User: Which surface of the target does this minibinder cover? The target is an Ecp2 effector protein domain-containing protein from Cytospora.

Target sequence: MRATTIVSLIFAFIGAGGTASNPSKTRDQQVQILCDVQGYVVVEKVDDNIAHLRDLSGNATLGHQEGGGWCYRYSCSYESGIYGCNDNQYDANVPWSTLADYAQTVKDNCTKQLEDGKAHWKVIQGQAFDSNGWNVIVGLKDGTYC

Starting binder, 71 residues: SEVEEQMKRKLEKIKEVFPGATVLEIKQSKVTRVPLPDGRDLLILDYWVTIRLADGQVRHVVQQVPVPVPR

Predicted structure:
């Protein structure tokens, strides 16, 4: 009985570019942003809020409540606030630096220029949602000055 | 009403960000009055919009409707 061996060597031409098709390994890149969801604040005050959070070490504990919607104002500069909110039925433990990064993302995506006949203002407002069920709000304080 | 029309437009934007989401509840939570430099007041109506995402998870979206009013 004969044995037939077929060896086919086809050299595929490999392009010069690498195969960097892998997505990021970071899961926290799944952030949804809503701009123009509440009143506006001046960019300088938001920068103060962000700097405040970046100066803290460790984690914030975002509480929870039945039905979701737990919020707390973690930074306040005159009329500007950064809120950490949680829709889970359990506490969220979030690094202060992560809250600051999310507030920065709102600033980067939601800053717009208001014009009047005499001045131009940079203003921000928005909400950044994390895929783990908590979110950050940047905007007007709810009627309380710091 | 004008507030209702503003909210309809805001809900459309929410559905653009969260495709397939359904609105479960809209609840007014707070009314804030802020003086404006031109002598008017800004009436800020706070709404909490509860949505269900396509995967069944629930989210709370804050919405504020600003209404300038005469002082």
């Amino acid at each position: 009985m004969r044995a037939t061996t077929i060896v086919s060597l086809i050299f595929a031409f490999i392009g010069a570019g690498g195969t960097a098709s892998n997505p990021s390994k970071t899961r926290d890149q799944q952030v949804q942003i809503l701009c123009d969801v509440q009143g506006y604040v001046v960019v300088e005050k938001v920068d103060d809020n962000i700097a405040h959070l970046r100066d803290l070490s460790g984690n914030a504990t975002l509480g929870h409540q039945e039905g979701g919607g737990w919020c707390y104002r973690y930074s306040c500069s005159y009329e500007s606030g950064i809120y950490g909110c949680n829709d889970n039925q359990y506490d969220a433990n979030v690094p202060w630096s992560t809250l600051a990064d999310y507030a920065q993302t709102v600033k980067d995506n939601c800053t717009k220029q208001l014009e009047d006949g005499k001045a131009h203002w940079k203003v921000i407002q928005g909400q950044a949602f994390d895929s783990n069920g908590w979110n950050v709000i940047v905007g007007l304080k709810d009627g309380t000055y710091c | 009403s004008e507030v209702e029309e503003q909210m309809k437009r805001k809900l459309e934007k929410i559905k653009e960000v969260f495709p397939g989401a359904t609105v479960l509840e809209i609840k007014q939570s707070k009314v804030t009055r802020v003086p404006l430099p031109d002598g008017r007041d800004l009436l800020i109506l706070d709404y909490w919009v509860t949505i269900r995402l396509a995967d069944g998870q629930v989210r709370h979206v804050v919405q504020q409707v600003p209404v300038p009013v005469p002082r």

Model: It covers a patch of strands and loops. Binder helix 1 lies against target L34 and D36, with binder F18 beside target F129. The binder's third strand makes backbone hydrogen bonds to target V37, D87 and Q127, and its first strand reaches target D142. All structures and binding effects described here are computed by a structure prediction model, and none is a laboratory measurement. Residues belong to the binder unless marked as the target's.

User: The starting design is the incumbent, the best so far. How does T32I/V61Q compare?

Model: It is predicted to weaken binding greatly. In the incumbent, T32 on strand 1 grazes target D142 and G143, while V61 on strand 3 rests on target L34 and F129. The variant cannot be placed reliably. A polar amide may suit that hydrophobic patch poorly, but the trial does not separate the two replacements.

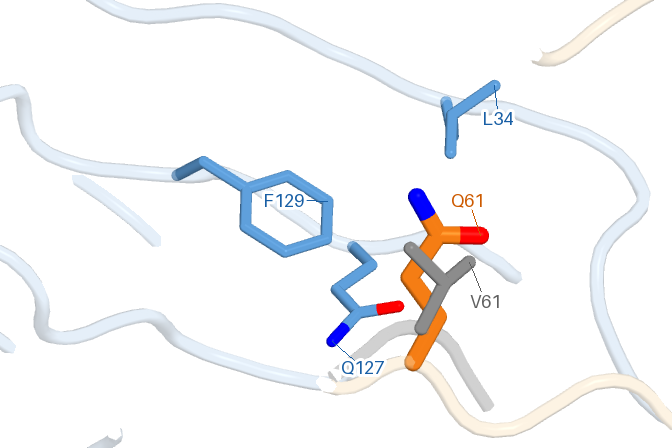
V61Q laid onto the earlier pose, with the old side chain gray, the new one orange, and target L34, Q127 and F129 blue. Each close-up shows one of several predicted models, with close polar atoms joined by dashes; some don't hold up in repeat predictions, and the text doesn't count them.

User: What about F18R/V58Y?

Model: It scores far below the incumbent. F18, in the loop after helix 1, lies against target Q32 and F129, whereas V58 on strand 3 only brushes target D87. No dependable complex emerges. Exchanging an aromatic ring for a charge plausibly costs packing, though the bulky tyrosine could contribute.

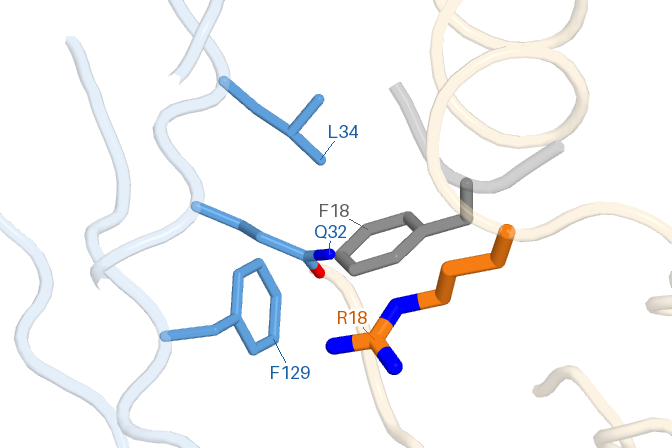
F18R with target Q32, L34 and F129.

User: And R59N/Q64S, both on strand 3?

Model: The predicted effect is negative. N59 still meets target F129, and S64 keeps glutamine's partners, hydrogen bonding to the backbone of target V37 and G39 and touching target Q38. The binder shifts and even gains packing elsewhere, so the contacts leave the decline unexplained.

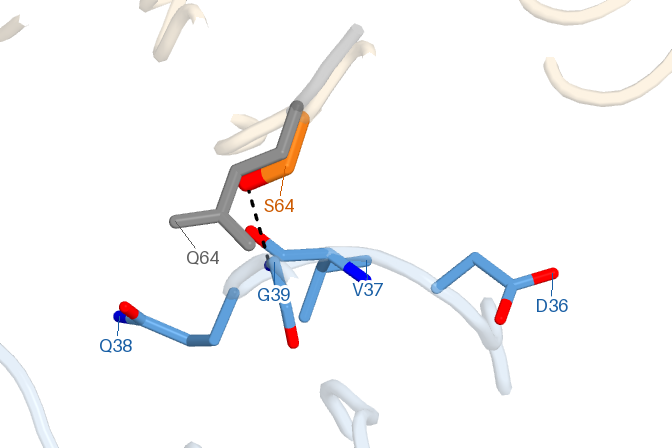
Q64S, with the old binder laid onto the new pose, near target V37, Q38 and G39.

User: What does A21I/V62Y/Q64E do?

Model: It scores about level with the incumbent and is not kept. Loop position 21 has no lasting contact either way. Y62 preserves valine's backbone bond to target Q127 and packing against target I137, suggesting room for a larger side chain. In a shifted pose, E64 exchanges the bonds to target V37 and G39 for bonds to target D36 and Q125.

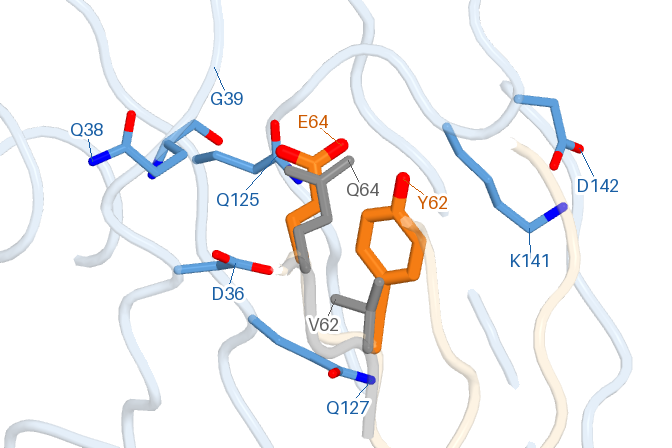
Q64E and V62Y, with the old binder laid onto the new pose, near target D36, Q125 and Q127.

User: How does W48Y/R59Y fare?

Model: It is predicted to impair binding. W48 on strand 2 reaches target C71, but the smaller tyrosine finds no stable partner, and the pose moves. Y59 retains arginine's contact with target F129. Losing tryptophan's broad ring is therefore the likelier cause, though it is not isolated.

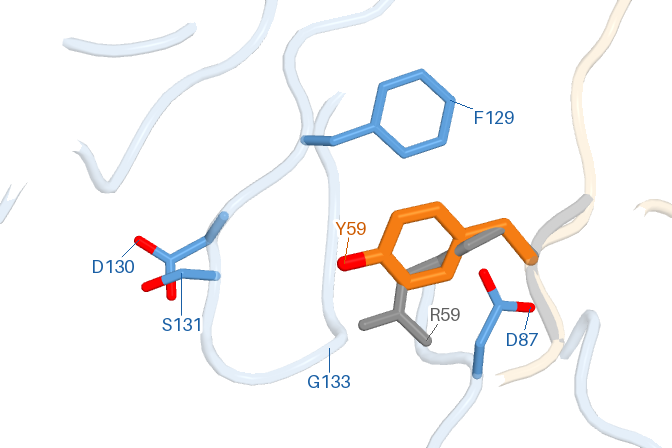
R59Y, with the old binder laid onto the new pose, near target F129, D130 and S131.

User: What happens with V17P/V61Y?

Model: This trial scores below the incumbent. P17 in helix 1 still touches target L34. Y61 also keeps target L34 but trades target F129 for target V37. The binder moves, gaining hydrogen bonds along strand 3 and losing the one from K10 to target D36. Proline, lacking a backbone NH, may disturb the helix, and tyrosine may be too large for valine's place.

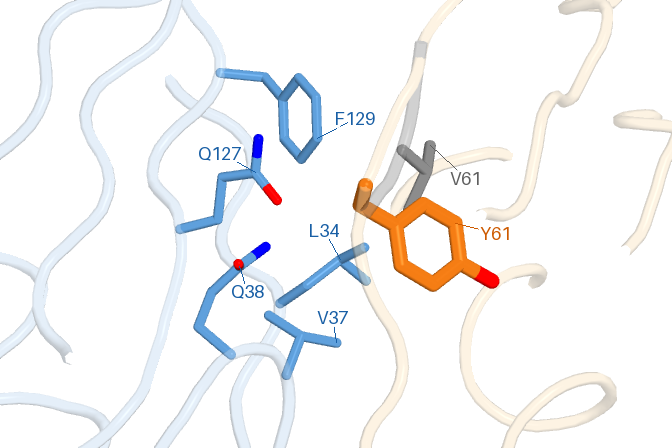
V61Y with target L34, V37 and F129.

User: And K13G/Q64M?

Model: The pair is predicted to weaken binding. K13 in helix 1 forms a salt bridge with target D36, whereas glycine merely skims target L34. In the altered pose, M64 bonds through its backbone to target D36 and lies against target G39 and Q125. The lost charge pair, a more flexible helix or the missing glutamine amide could each matter.

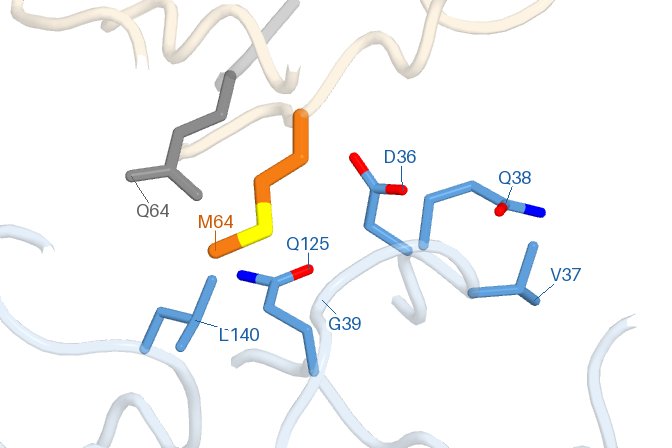
Q64M with target D36, G39 and Q125.

User: What comes of F18V/H60K/Q64Y?

Model: The predicted effect is strongly negative. H60 on strand 3 normally nestles against target G68 and G69 and hydrogen bonds to target D87 and the backbone of target G67. A flexible lysine probably cannot reproduce that compact ring's fit. However, F18 and Q64 change too, and the variant has no trustworthy pose to inspect.

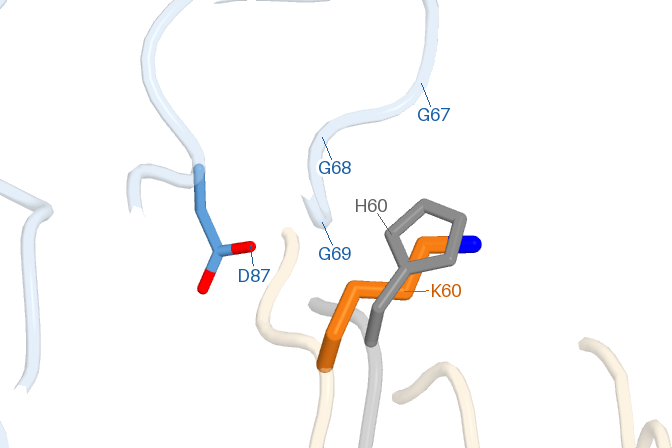
H60K with target G67, G68, G69 and D87.

User: How about K13F/K30R?

Model: It is predicted to impair binding. F13 settles against target L34 in place of the salt bridge to target D36. On strand 1, R30 touches target D142 without lysine's salt bridge or hydrogen bond. As the binder shifts, K10 also loses its bond to target D36. The new packing apparently fails to repay these polar losses.

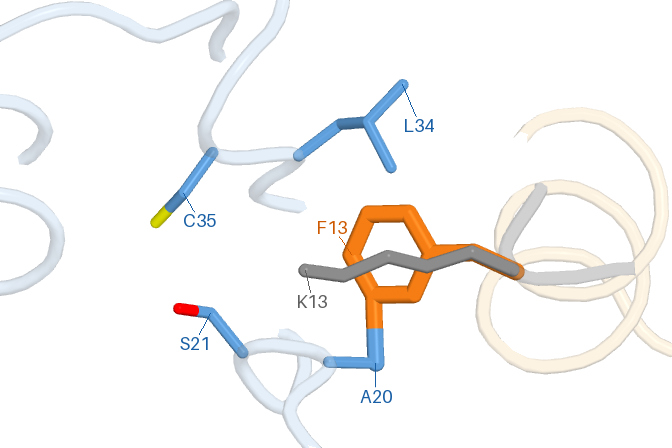
K13F, with the old binder laid onto the new pose, near target L34 and C35.

User: What is the result for K10R/Q63I?

Model: Predicted binding is essentially unchanged, so the incumbent stays. In helix 1, R10 leans on target V37 instead of bonding to the backbone of target D36. Position 63 on strand 3 hardly reaches target V37 with either side chain. V62 gains a backbone bond to target Q38, which may offset the loss.

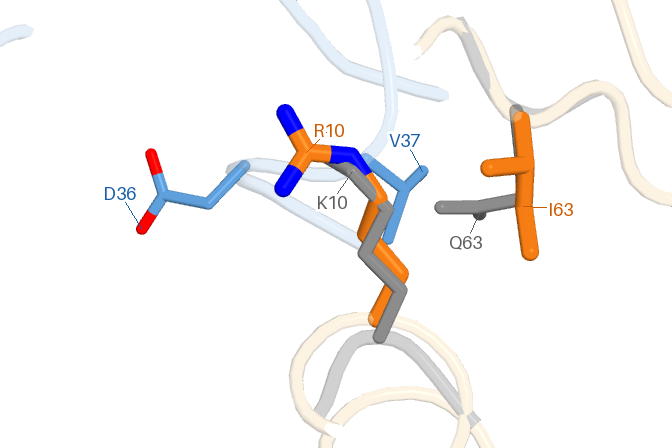
K10R and Q63I, with the old binder laid onto the new pose, near target D36 and V37.

User: And K10G/R59Q/Q64Y?

Model: It scores below the incumbent. G10 gives up the bond to target D36, while Q59 stays on target F129. Y64 leaves glutamine's partners for target Y40, Q125, L140 and K141, and in the shifted pose H60 swaps its bond to target G67 for target G69. Tyrosine's extensive contacts do not rescue the combination, perhaps because glycine loosens the helix or strand 3 loses its pairing with target V37.

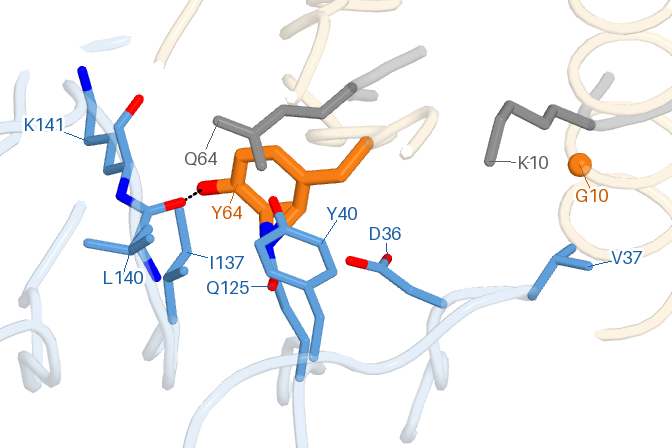
Q64Y and K10G with target D36, V37, Y40, Q125, L140 and K141.

User: What does F18R/Q64L give?

Model: It is predicted to weaken binding severely. No reliable pose shows what replaces the packing of F18 or the hydrogen bonds of Q64. Both trials containing F18R fall sharply, which points toward that replacement, although it never appears alone and leucine also removes a polar side chain.

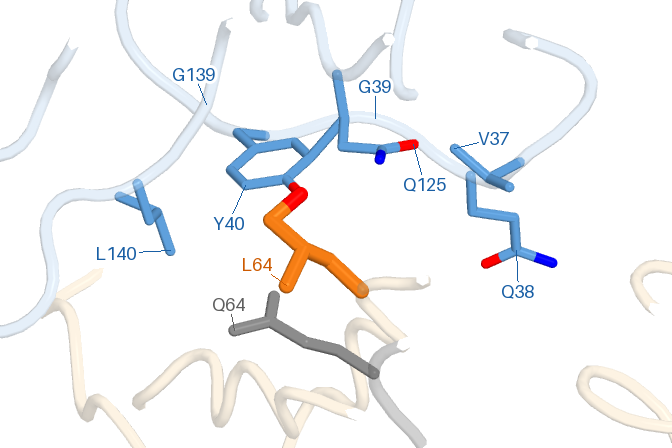
Q64L with target V37, Q38, G39 and Q125.

User: How does K30G/L42V/V58I do?

Model: It is predicted to improve binding and becomes the incumbent. G30 surrenders the salt bridge and hydrogen bond to target D142, position 42 on strand 2 remains without a steady partner, and I58 lightly brushes target G67 as well as target D87. The binder resettles: T32 packs and hydrogen bonds with target G143, P37 meets target W121, and K10 loses its bond to target D36. The benefit may come from this repositioning, with no single replacement clearly responsible.

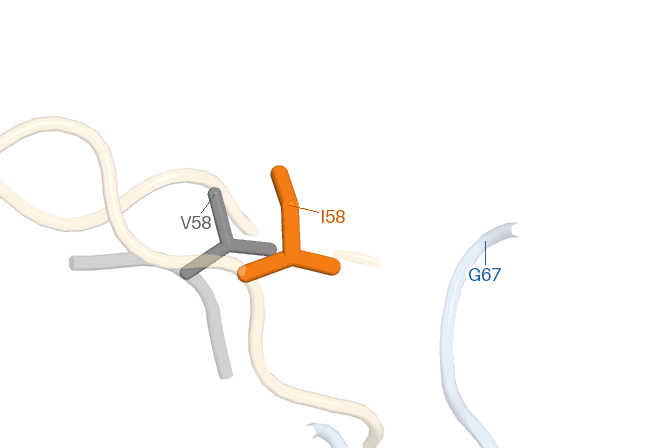
V58I with target G67.

User: On that background, what about E16L/L36E/Q63N?

Model: The predicted effect is negative. Position 16 in helix 1 has no lasting contact before or after, and N63 loses a faint one with target Q38. L36 on strand 1 lies against target W121, but glutamate does not, and P37 also leaves that ring as the pose changes. A carboxylate is probably a poor substitute for leucine beside an aromatic surface.

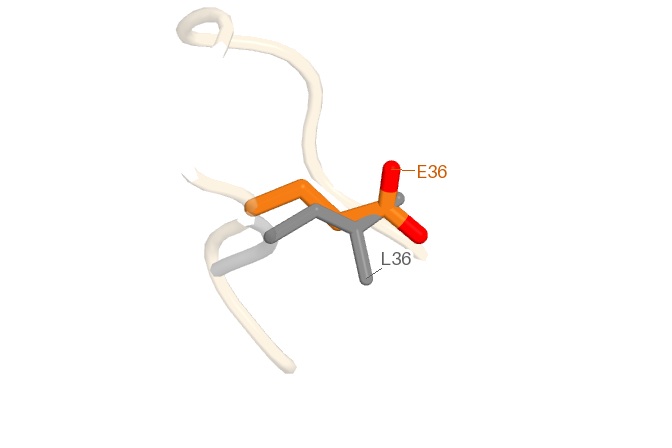
L36E, with the old binder laid onto the new pose and no target residue near enough to draw.

User: And D46N/V62L?

Model: This pair is predicted to strengthen binding and is carried forward. D46 on strand 2 only skirts the target loop from L140 to G143, whereas N46 hydrogen bonds to the backbone of target K141. Asparagine supplies a donor that aspartate lacks and may relieve repulsion from target D142. L62 keeps valine's contacts with target Q127 and I137 and extends to target K141, while W48 gains packing against target I137. Either replacement, or both, could account for the gain.

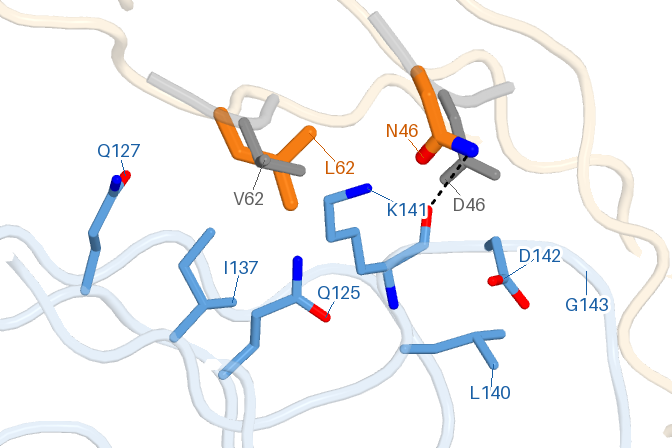
V62L and D46N with target Q127, I137, K141 and D142.

User: What happens with V17A/F18Y/V34M?

Model: It scores far below the new incumbent. A17 retains valine's backbone bond to target Q32. Y18 still touches target Q32 but loses target F129. On strand 1, M34 turns a marginal contact with target Y40 into packing, while L36 loses that partner in the shifted pose. Despite new packing by P35, V61 and P66, the added hydroxyl at 18 or crowding by methionine may spoil the fit.

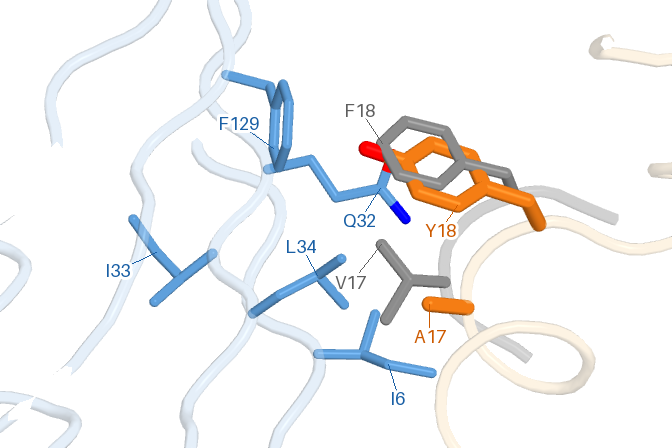
V17A and F18Y with target Q32, L34 and F129.

User: Which design is best overall?

Model: The one carrying K30G/L42V/D46N/V58I/V62L. It scores far above the starting design, and its interface is predicted with confidence.

Final sequence: SEVEEQMKRKLEKIKEVFPGATVLEIKQSGVTRVPLPDGRDVLILNYWVTIRLADGQIRHVLQQVPVPVPR

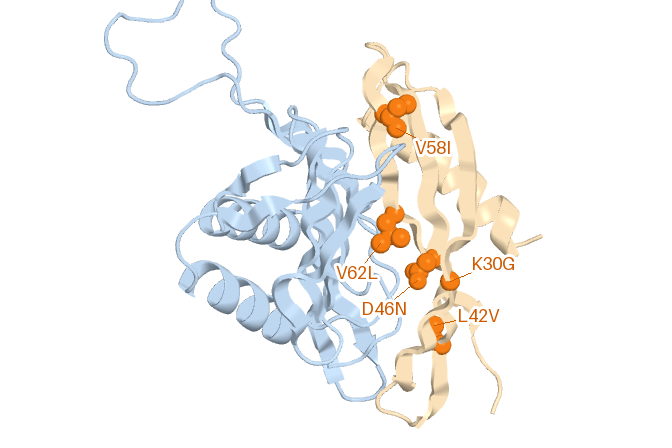
The whole final complex, with the target pale blue, the binder pale orange and side chains that differ from the start as orange spheres.

User: What does this target want from a binder?

Model: The predictions favor nonpolar cover for target L34 and F129, supplied by I14, F18, a compact V61 and the long side chain of R59. Every trial altering F18 falls sharply, though always alongside other replacements. Along strand 3, they favor histidine at 60 between the target's glycines and target D87, a hydrophobic residue such as leucine at 62 against target I137, and a hydrogen-bonding side chain at 64 near target Q125, where glutamate also seems tolerated.

Around the target loop from L140 to G143, the favored design uses neutral hydrogen-bond donors, T32 and N46, with the large ring of W48 nearby. L36 and P37 offer nonpolar surfaces to target Y40 and W121. A helix 1 lysine, K10 in the final model, pairs with target D36, while the salt bridge from position 30 appears dispensable.

Since every trial combines replacements, these preferences are inferences. The predictions argue against charge at 18 or 36, polar or bulky residues at 61, lysine at 60, a smaller ring at 48, and glycine or proline in helix 1.